The target was a bacterial L,D-TPase catalytic domain-containing protein, possibly a single domain of it: MLGALLGLFVASAAHASGTTHADKVVVIKGENLLLLLHNGKILKSYKVAVGRNPGRRVRRGDNRTPEGNYVIDRRNPRSGFYKALHISYPNASDIRMAKKLGVSPGGEVLIHGLPEGFEDLGASHADFNWTRGCIAVSNEEMDEIWDLVADGTPVRILP

The starting design was a 63-residue minibinder: MKEEKKKEVIKKIKKVVKLYIKALKMYKKSKDGILRQILSGIMYLLKKQLKSLMIELMKLYFQ

Folding the sequences together gives this model.
Amino acid sequence: MLGALLGLFVASAAHASGTTHADKVVVIKGENLLLLLHNGKILKSYKVAVGRNPGRRVRRGDNRTPEGNYVIDRRNPRSGFYKALHISYPNASDIRMAKKLGVSPGGEVLIHGLPEGFEDLGASHADFNWTRGCIAVSNEEMDEIWDLVADGTPVRILP
Amino acid sequence: MKEEKKKEVIKKIKKVVKLYIKALKMYKKSKDGILRQILSGIMYLLKKQLKSLMIELMKLYFQ
């Protein structure tokens, strides 16, 4: 999977006229990257913070970011932590794993900005993974993601 | 000269401490569980940044 995506990343979308929207979001946890793709090409790349504990999320409260295939299924234009896009966690695989383990998979996995007053963190917001499983970006980056990513857009979260 | 680097690190430390105090105040006031979780995470981030800066400052003084 990842190797095929790398082959698609050879060209920039720098010559796009007007707004080119993403048709896929790829999060690579091990690289702290969120990629917006259009027709297999990288439209945008962001450094992100993810869950403070490594590994695939399996239960509520494990401080891990999920891995697998999801969609952006709803959004919040005004939260206490800026704009947010909701990721459709848990998916069927997550639910099966949680059931097998006898635990709650939890919910509320977001791509989101920073609370008011923390804009000054800038790029340093991603110096360390600090979330409980959400994917955090700066507010400027969140504005771009908000504008380029529609509800229904697929999200692939990789290790 | 190391004095300008020391001043730069101290300025960063002051910024991190100010942000930590703000996060703590917002955490204590908030009733929103998700926001509280995010602020707790930001406090964690800021503590790690502060630790790193304090180590950098110590190295500049002891050379």
């Amino acid at each position: 999977m990842l190797g095929a995506l790398l082959g698609l990343f050879v060209a920039s979308a720098a010559h796009a006229s007007g707004t080119t929207h993403a048709d896929k979001v790829v999060v690579i946890k091990g690289e702290n990257l969120l990629l917006l793709l259009h027709n297999g090409k990288i439209l945008k790349s962001y450094k992100v913070a993810v869950g403070r504990n490594p590994g695939r999320r399996v239960r509520r409260g494990d401080n891990r970011t999920p891995e697998g295939n999801y969609v952006i299924d709803r959004r919040n234009p005004r939260s206490g932590f800026y704009k947010a896009l909701h990721i459709s966690y848990p998916n069927a695989s997550d639910i099966r794993m949680a059931k097998k383990l006898g635990v709650s998979p939890g919910g509320e996995v977001l791509i989101h900005g920073l609370p008011e007053g923390f804009e000054d963190l800038g790029a340093s917001h991603a110096d360390f993974n600090w979330t409980r499983g959400c994917i955090a970006v700066s507010n400027e980056e969140m504005d771009e993601i908000w504008d380029l990513v529609a509800d229904g857009t697929p999200v692939r979260i990789l290790p | 000269m190391k004095e300008e680097k020391k001043k730069e690190v101290i300025k960063k430390i002051k910024k991190v401490v100010k942000l930590y105090i703000k996060a703590l105040k917002m955490y204590k006031k908030s009733k929103d569980g998700i926001l509280r979780q995010i602020l707790s995470g930001i406090m964690y981030l800021l503590k790690k940044q502060l630790k790193s800066l304090m180590i950098e400052l110590m190295k500049l003084y002891f050379q």

The site centered on a loop-rich stretch of the target running from H112 to R132, with a short helical segment carrying D120, L121, S124 and H125. It offered nonpolar surface at F81, P115, F118, F128 and W130, and positive charge at R52 and R132. Binder helix 1 lay against target G117 to L121, while helix 2 ran from F81 across W130 to F128. All structures and outcomes here reflect a computational model's view of the interface, and none was measured in a lab.

## Candidate 1: K22V/K48I

K22V/K48I was predicted to destabilize the complex severely. Binder K22 had rested on target G117 and F118, and K48 on F128. Short, branched replacements may have lacked the reach of lysine, but the variant could not be placed reliably, and neither mutation could be blamed alone.

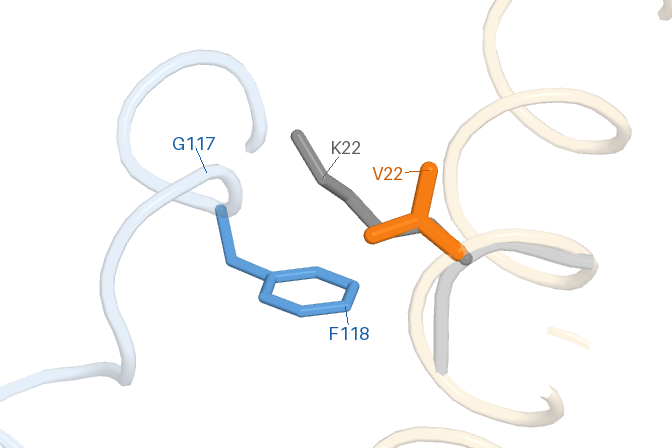
K22V laid onto the earlier pose near target G117 and F118, with the old side chain gray, the new one orange and target residues blue. Dashes in these pictures mark polar contacts in a single prediction; only those that persist from model to model count as bonds in the text.

## Candidate 2: L45V

With L45V, computed binding went down. The valine still touched target H125, F128 and W130, as the leucine had, but binder Q49 lost its packing against F128. Being a carbon smaller, valine probably filled this aromatic patch less snugly.

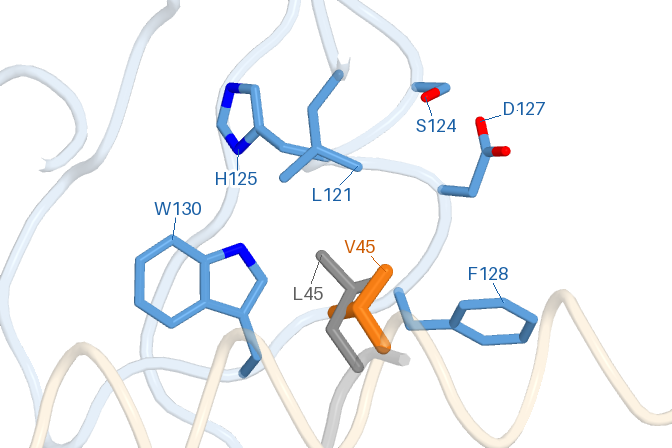
L45V among target H125, F128 and W130.

## Candidate 3: K15R/I38M/K48G

Predicted affinity decreased sharply for K15R/I38M/K48G, and its binding mode was uncertain. Binder K15 had hydrogen-bonded to the backbone of target D120, I38 had sat among F81, H112, P115 and W130, and K48 had leaned on F128. Glycine removes a side chain and tends to weaken helices, though any of the three mutations could have been responsible.

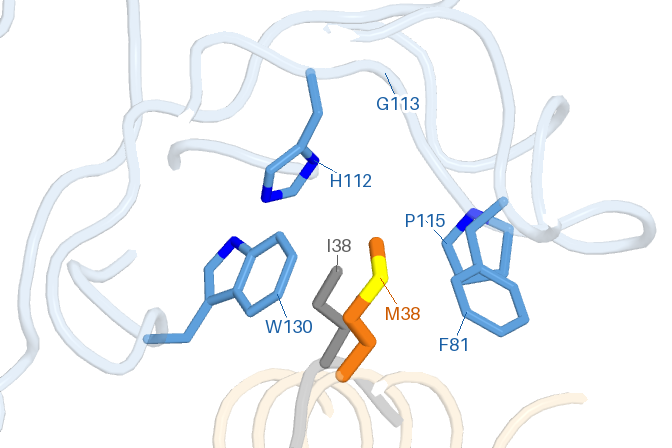
I38M beside target F81, H112, P115 and W130.

## Candidate 4: K15R/A23Y

K15R/A23Y was computed to be highly unfavorable. Arginine kept the positive charge next to target D120, while tyrosine added a large ring where the binder's small A23 had met F118. Crowding was conceivable, but there was no trustworthy model of the complex in which to check it.

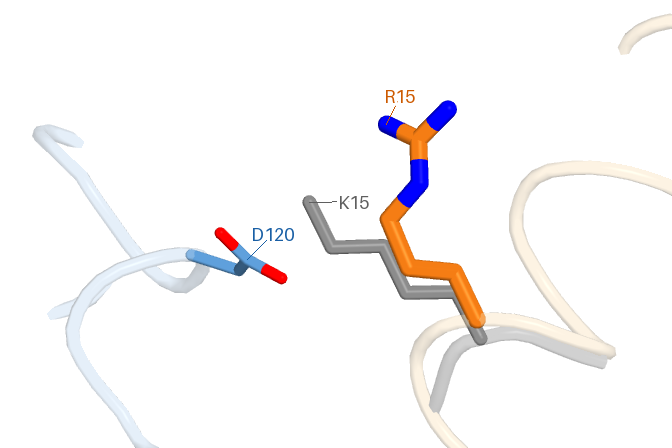
K15R near target D120, overlaid on the earlier design's pose.

## Candidate 5: L45N

L45N made computed binding fall steeply. The asparagine hydrogen-bonded to the backbone of target H125 and still touched W130, but the leucine's packing on H125 and F128 was gone. Binder Q49 also lost its hydrogen bond to the S124 backbone. A polar amide was apparently a poor trade for hydrocarbon among these rings.

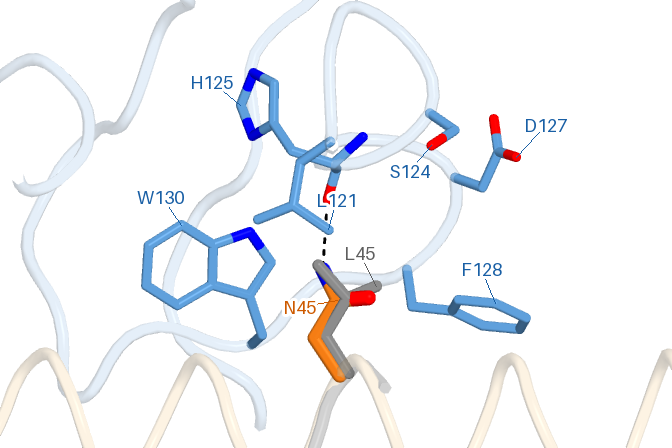
L45N with target S124, H125, F128 and W130.

## Candidate 6: K15M/K22R/Q49L

K15M/K22R/Q49L was predicted to stabilize the complex and became the best design so far. Binder M15 stayed against target D120 without the lysine's hydrogen bond. R22 kept the packing on G117 and F118 and added a hydrogen bond to the G117 backbone. L49 gave up the glutamine's hydrogen bonds to S124 and D127, lying instead against both residues and F128.

Exposed hydrogen bonds compete with water, so trading them for nonpolar contact may have helped, as may the arginine's new bond. The contributions could not be separated.

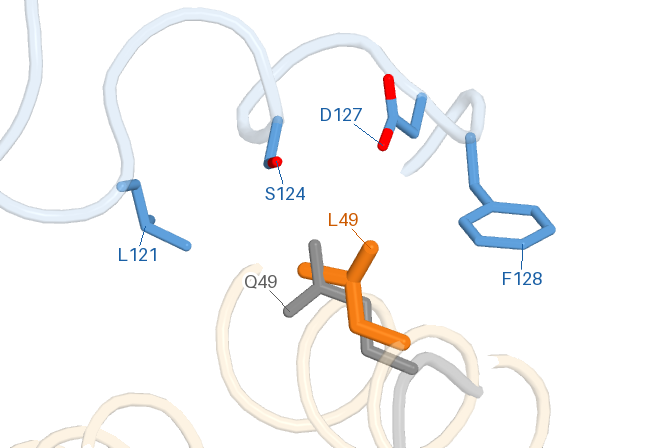
Q49L next to target S124, D127 and F128.

## Candidate 7: L35V/Y44Q/K48L

L35V/Y44Q/K48L brought a large decrease in predicted affinity, and no dependable pose emerged. Binder L35 had contacted target G80 and P115, Y44 had covered R52 and W130, and K48 had met F128. Losing the tyrosine ring was one plausible cost, but contacts along much of helix 2 were altered at once.

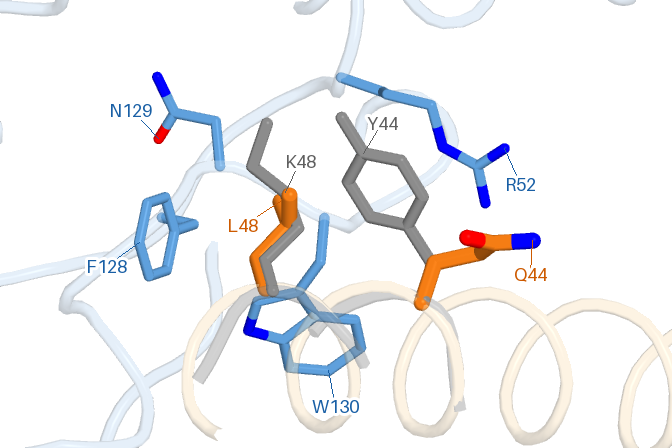
Y44Q and K48L superimposed on the earlier pose, near target R52, F128 and W130.

## Candidate 8: L19I/I38V

L19I/I38V was computed to be unfavorable. Binder I19 retained the contacts with target F118 and L121, whereas V38 kept F81, H112 and W130 but no longer reached P115. Nearby, binder L35 picked up F81, and the R22 hydrogen bond moved from the backbone of G117 to that of E116. Looser packing at 38 was a reasonable explanation, although the change of shape at 19 may also have mattered.

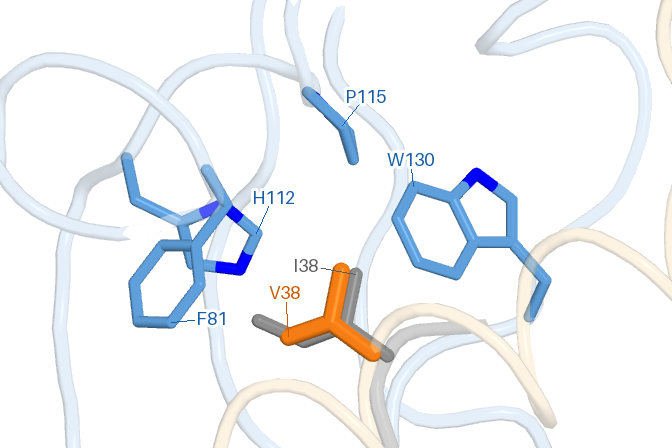
I38V amid target F81, H112, P115 and W130.

## Candidate 9: Q37D

Q37D increased predicted affinity and was carried forward. The glutamine had simply packed against target R132; the aspartate kept that contact and formed a salt bridge with it. Since this was the only mutation, and binder R22 lost its hydrogen bond to G117 along the way, charge pairing was the likeliest source of the gain.

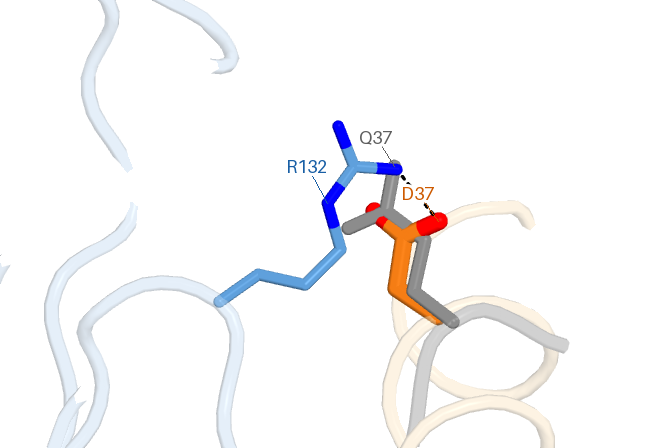
Q37D beside target R132.

## Candidate 10: S40D/I42L

With S40D/I42L, computed binding went up, and both mutations joined the best design so far. Binder S40 had only grazed target R52, while D40 formed salt bridges with R52 and R132. L42 lay on P115, F118 and W130, just as the isoleucine had. The new acid looked like the main contributor, but a better fit by leucine could not be excluded.

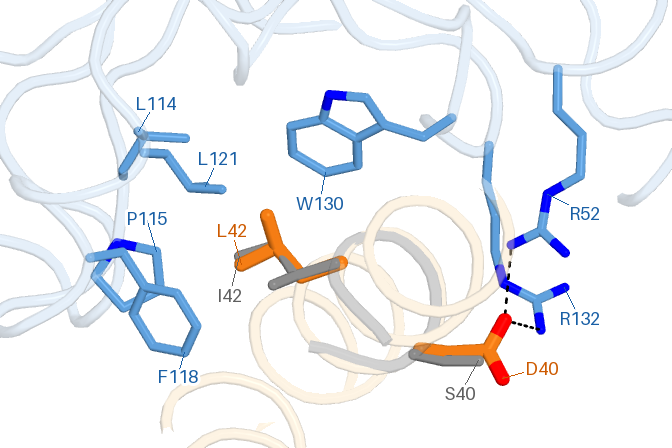
S40D and I42L with target R52, P115, F118, W130 and R132.

## Candidate 11: L19Y/R22K/D37N

L19Y/R22K/D37N was predicted to destabilize the complex. Binder Y19 kept target F118 and L121 and reached D120 with a hydrogen bond, while M15 lost its contact there. K22 held only F118, giving up the arginine's packing on G117 and its bond to the E116 backbone. Neutral N37 touched R132 without a salt bridge. These losses presumably outweighed anything the tyrosine offered.

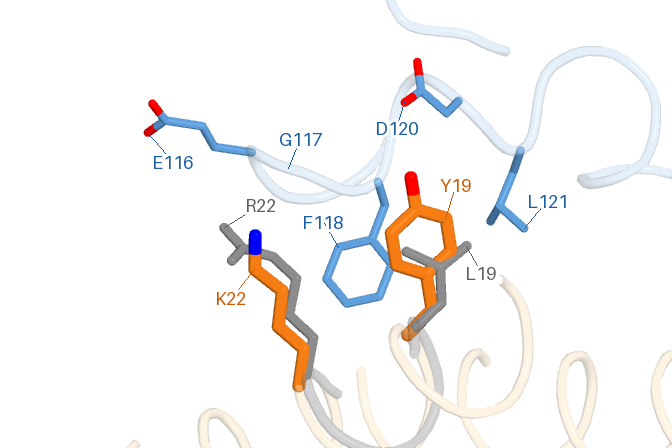
L19Y and R22K along target E116, G117, F118, D120 and L121.

## Candidate 12: L19I/L42T/L45K

For L19I/L42T/L45K, predicted affinity dropped drastically, leaving the binder's position in doubt. The three leucines had together covered target P115, F118, L121, H125, F128 and W130. A small polar residue at 42 and a charge at 45 probably suited that largely nonpolar surface badly, in keeping with L45N.

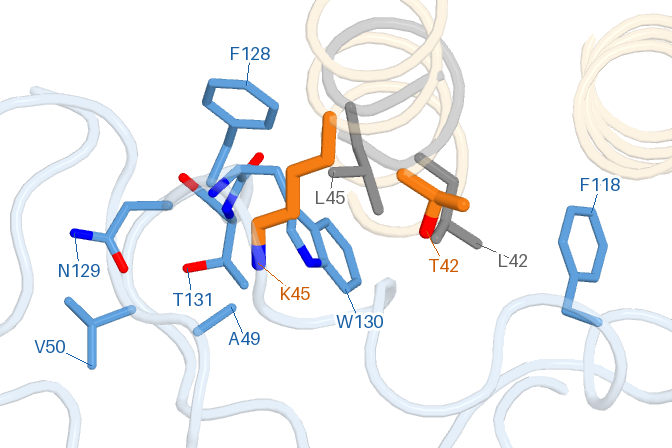
L42T and L45K placed on the earlier pose, near target F118, F128 and W130.

## Candidate 13: K6I/V16N

K6I/V16N left computed binding essentially unchanged, and the mutations were not kept. Neither helix 1 position made a lasting contact with the target before or after, which likely explained why such different chemistry was tolerated.

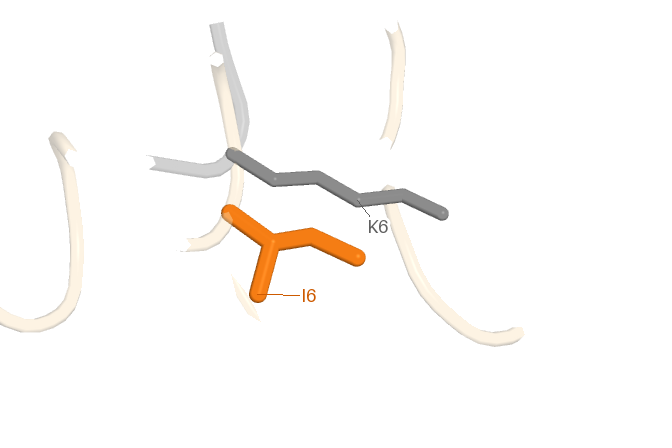
K6I, with no target residue close enough to be drawn.

## Candidate 14: L45A/K48R

Computed binding declined with L45A/K48R. Binder R48 lay on target F128 as the lysine had, but A45 lost H125 and F128 and retained only W130. Binder L46 gained contact with L121, while L49 left S124 and D127, and D40 lost its salt bridge to R132. Shrinking residue 45 may have let helix 2 settle differently, although the arginine was not tested alone.

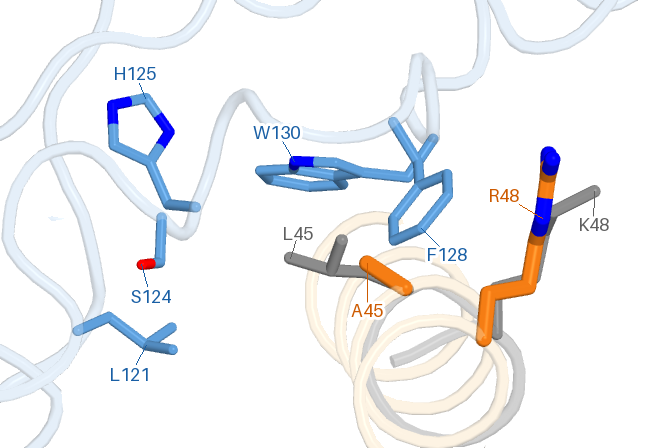
L45A and K48R near target H125, F128 and W130.

## Candidate 15: A23Y/D37Y

A23Y/D37Y was computed to be unfavorable. Binder Y23 exchanged the alanine's packing on target F118 for P115 and hydrogen-bonded to the backbone of P115, E116 and F118. Y37 touched R132 but could not form a salt bridge.

Helix 1 seemed to shift around the larger ring: binder M15 and V16 met target L121, L19 met G117, and R22 stopped packing on G117 and F118. Binder I38 also lost W130. The new hydrogen bonds apparently did not repay this rearrangement and the missing charge.

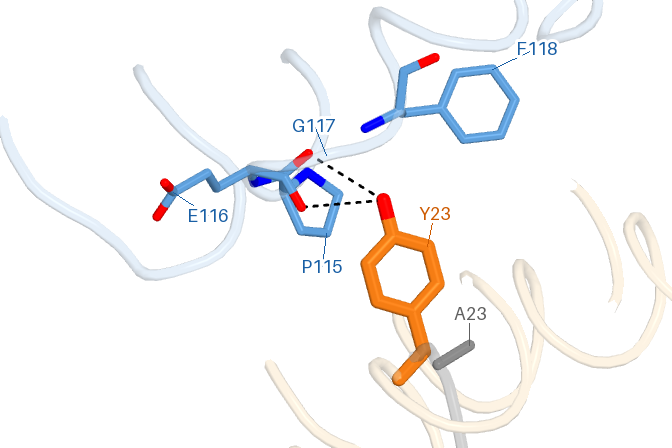
A23Y against target P115, E116, G117 and F118.

## Candidate 16: A23I/L45M/L46T

A23I/L45M/L46T was predicted to destabilize the complex greatly. Binder I23 still touched target F118, but M45 traded H125 and F128 for L121, keeping W130. Position 46, only marginally in contact as leucine, remained so as threonine. As in candidate 15, binder M15 gained L121, R22 came away from G117 and F118, and I38 lost W130. The repeated pattern suggested that bulk at 23 displaced the binder, with the altered packing at 45 possibly adding to the cost.

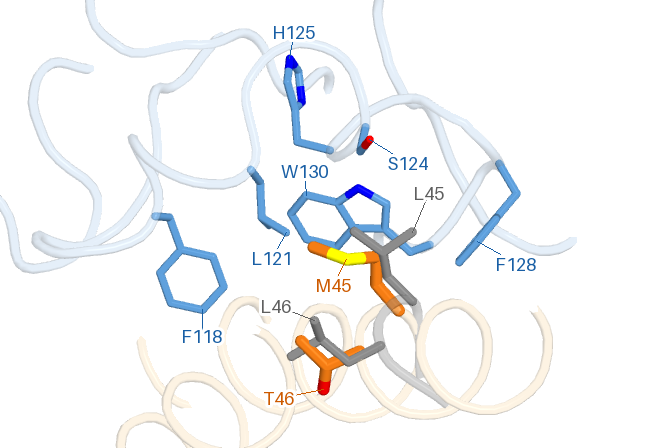
L45M and L46T near target F118, L121, H125, F128 and W130.

## The resulting design

The best design overall was candidate 10, carrying K15M/K22R/Q37D/S40D/I42L/Q49L: MKEEKKKEVIKKIKMVVKLYIRALKMYKKSKDGILRDILDGLMYLLKKLLKSLMIELMKLYFQ

Its predicted affinity was far higher than that of the start, and its interface was modelled with confidence.

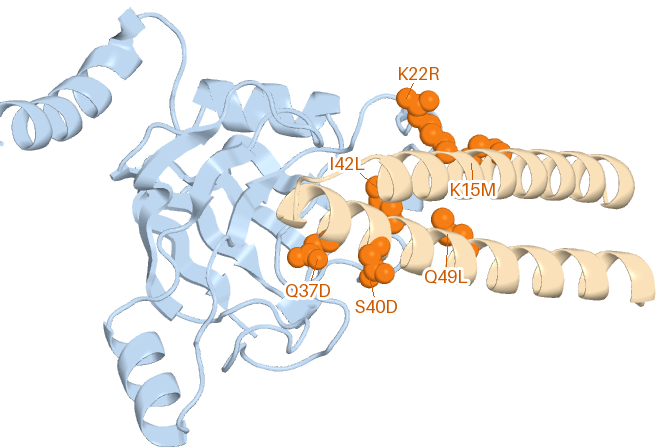
The whole final complex, with the target pale blue, the binder pale orange and the side chains that differ from the start as orange spheres.

The predictions favored a nonpolar face on binder helix 2, with I38, L42 and L45 around target W130 and its neighbors, flanked by I34, L35, Y44, K48 and L49. Leucine at 45 had the clearest support, since both a smaller and a polar replacement lowered computed binding on their own. Beside this face, they favored acids at 37 and 40 opposite target R132 and R52, with only D37 tested in isolation.

On helix 1, the favored arrangement was M15 against target D120, L19 on F118 and L121, R22 reaching the backbone near G117, and a small alanine at 23, though all the evidence here came from combined mutations. The predictions argued against shrinking the central nonpolar residues or making them polar, neutralizing D37, and enlarging A23, especially where new hydrogen bonds came at the expense of packing or a salt bridge.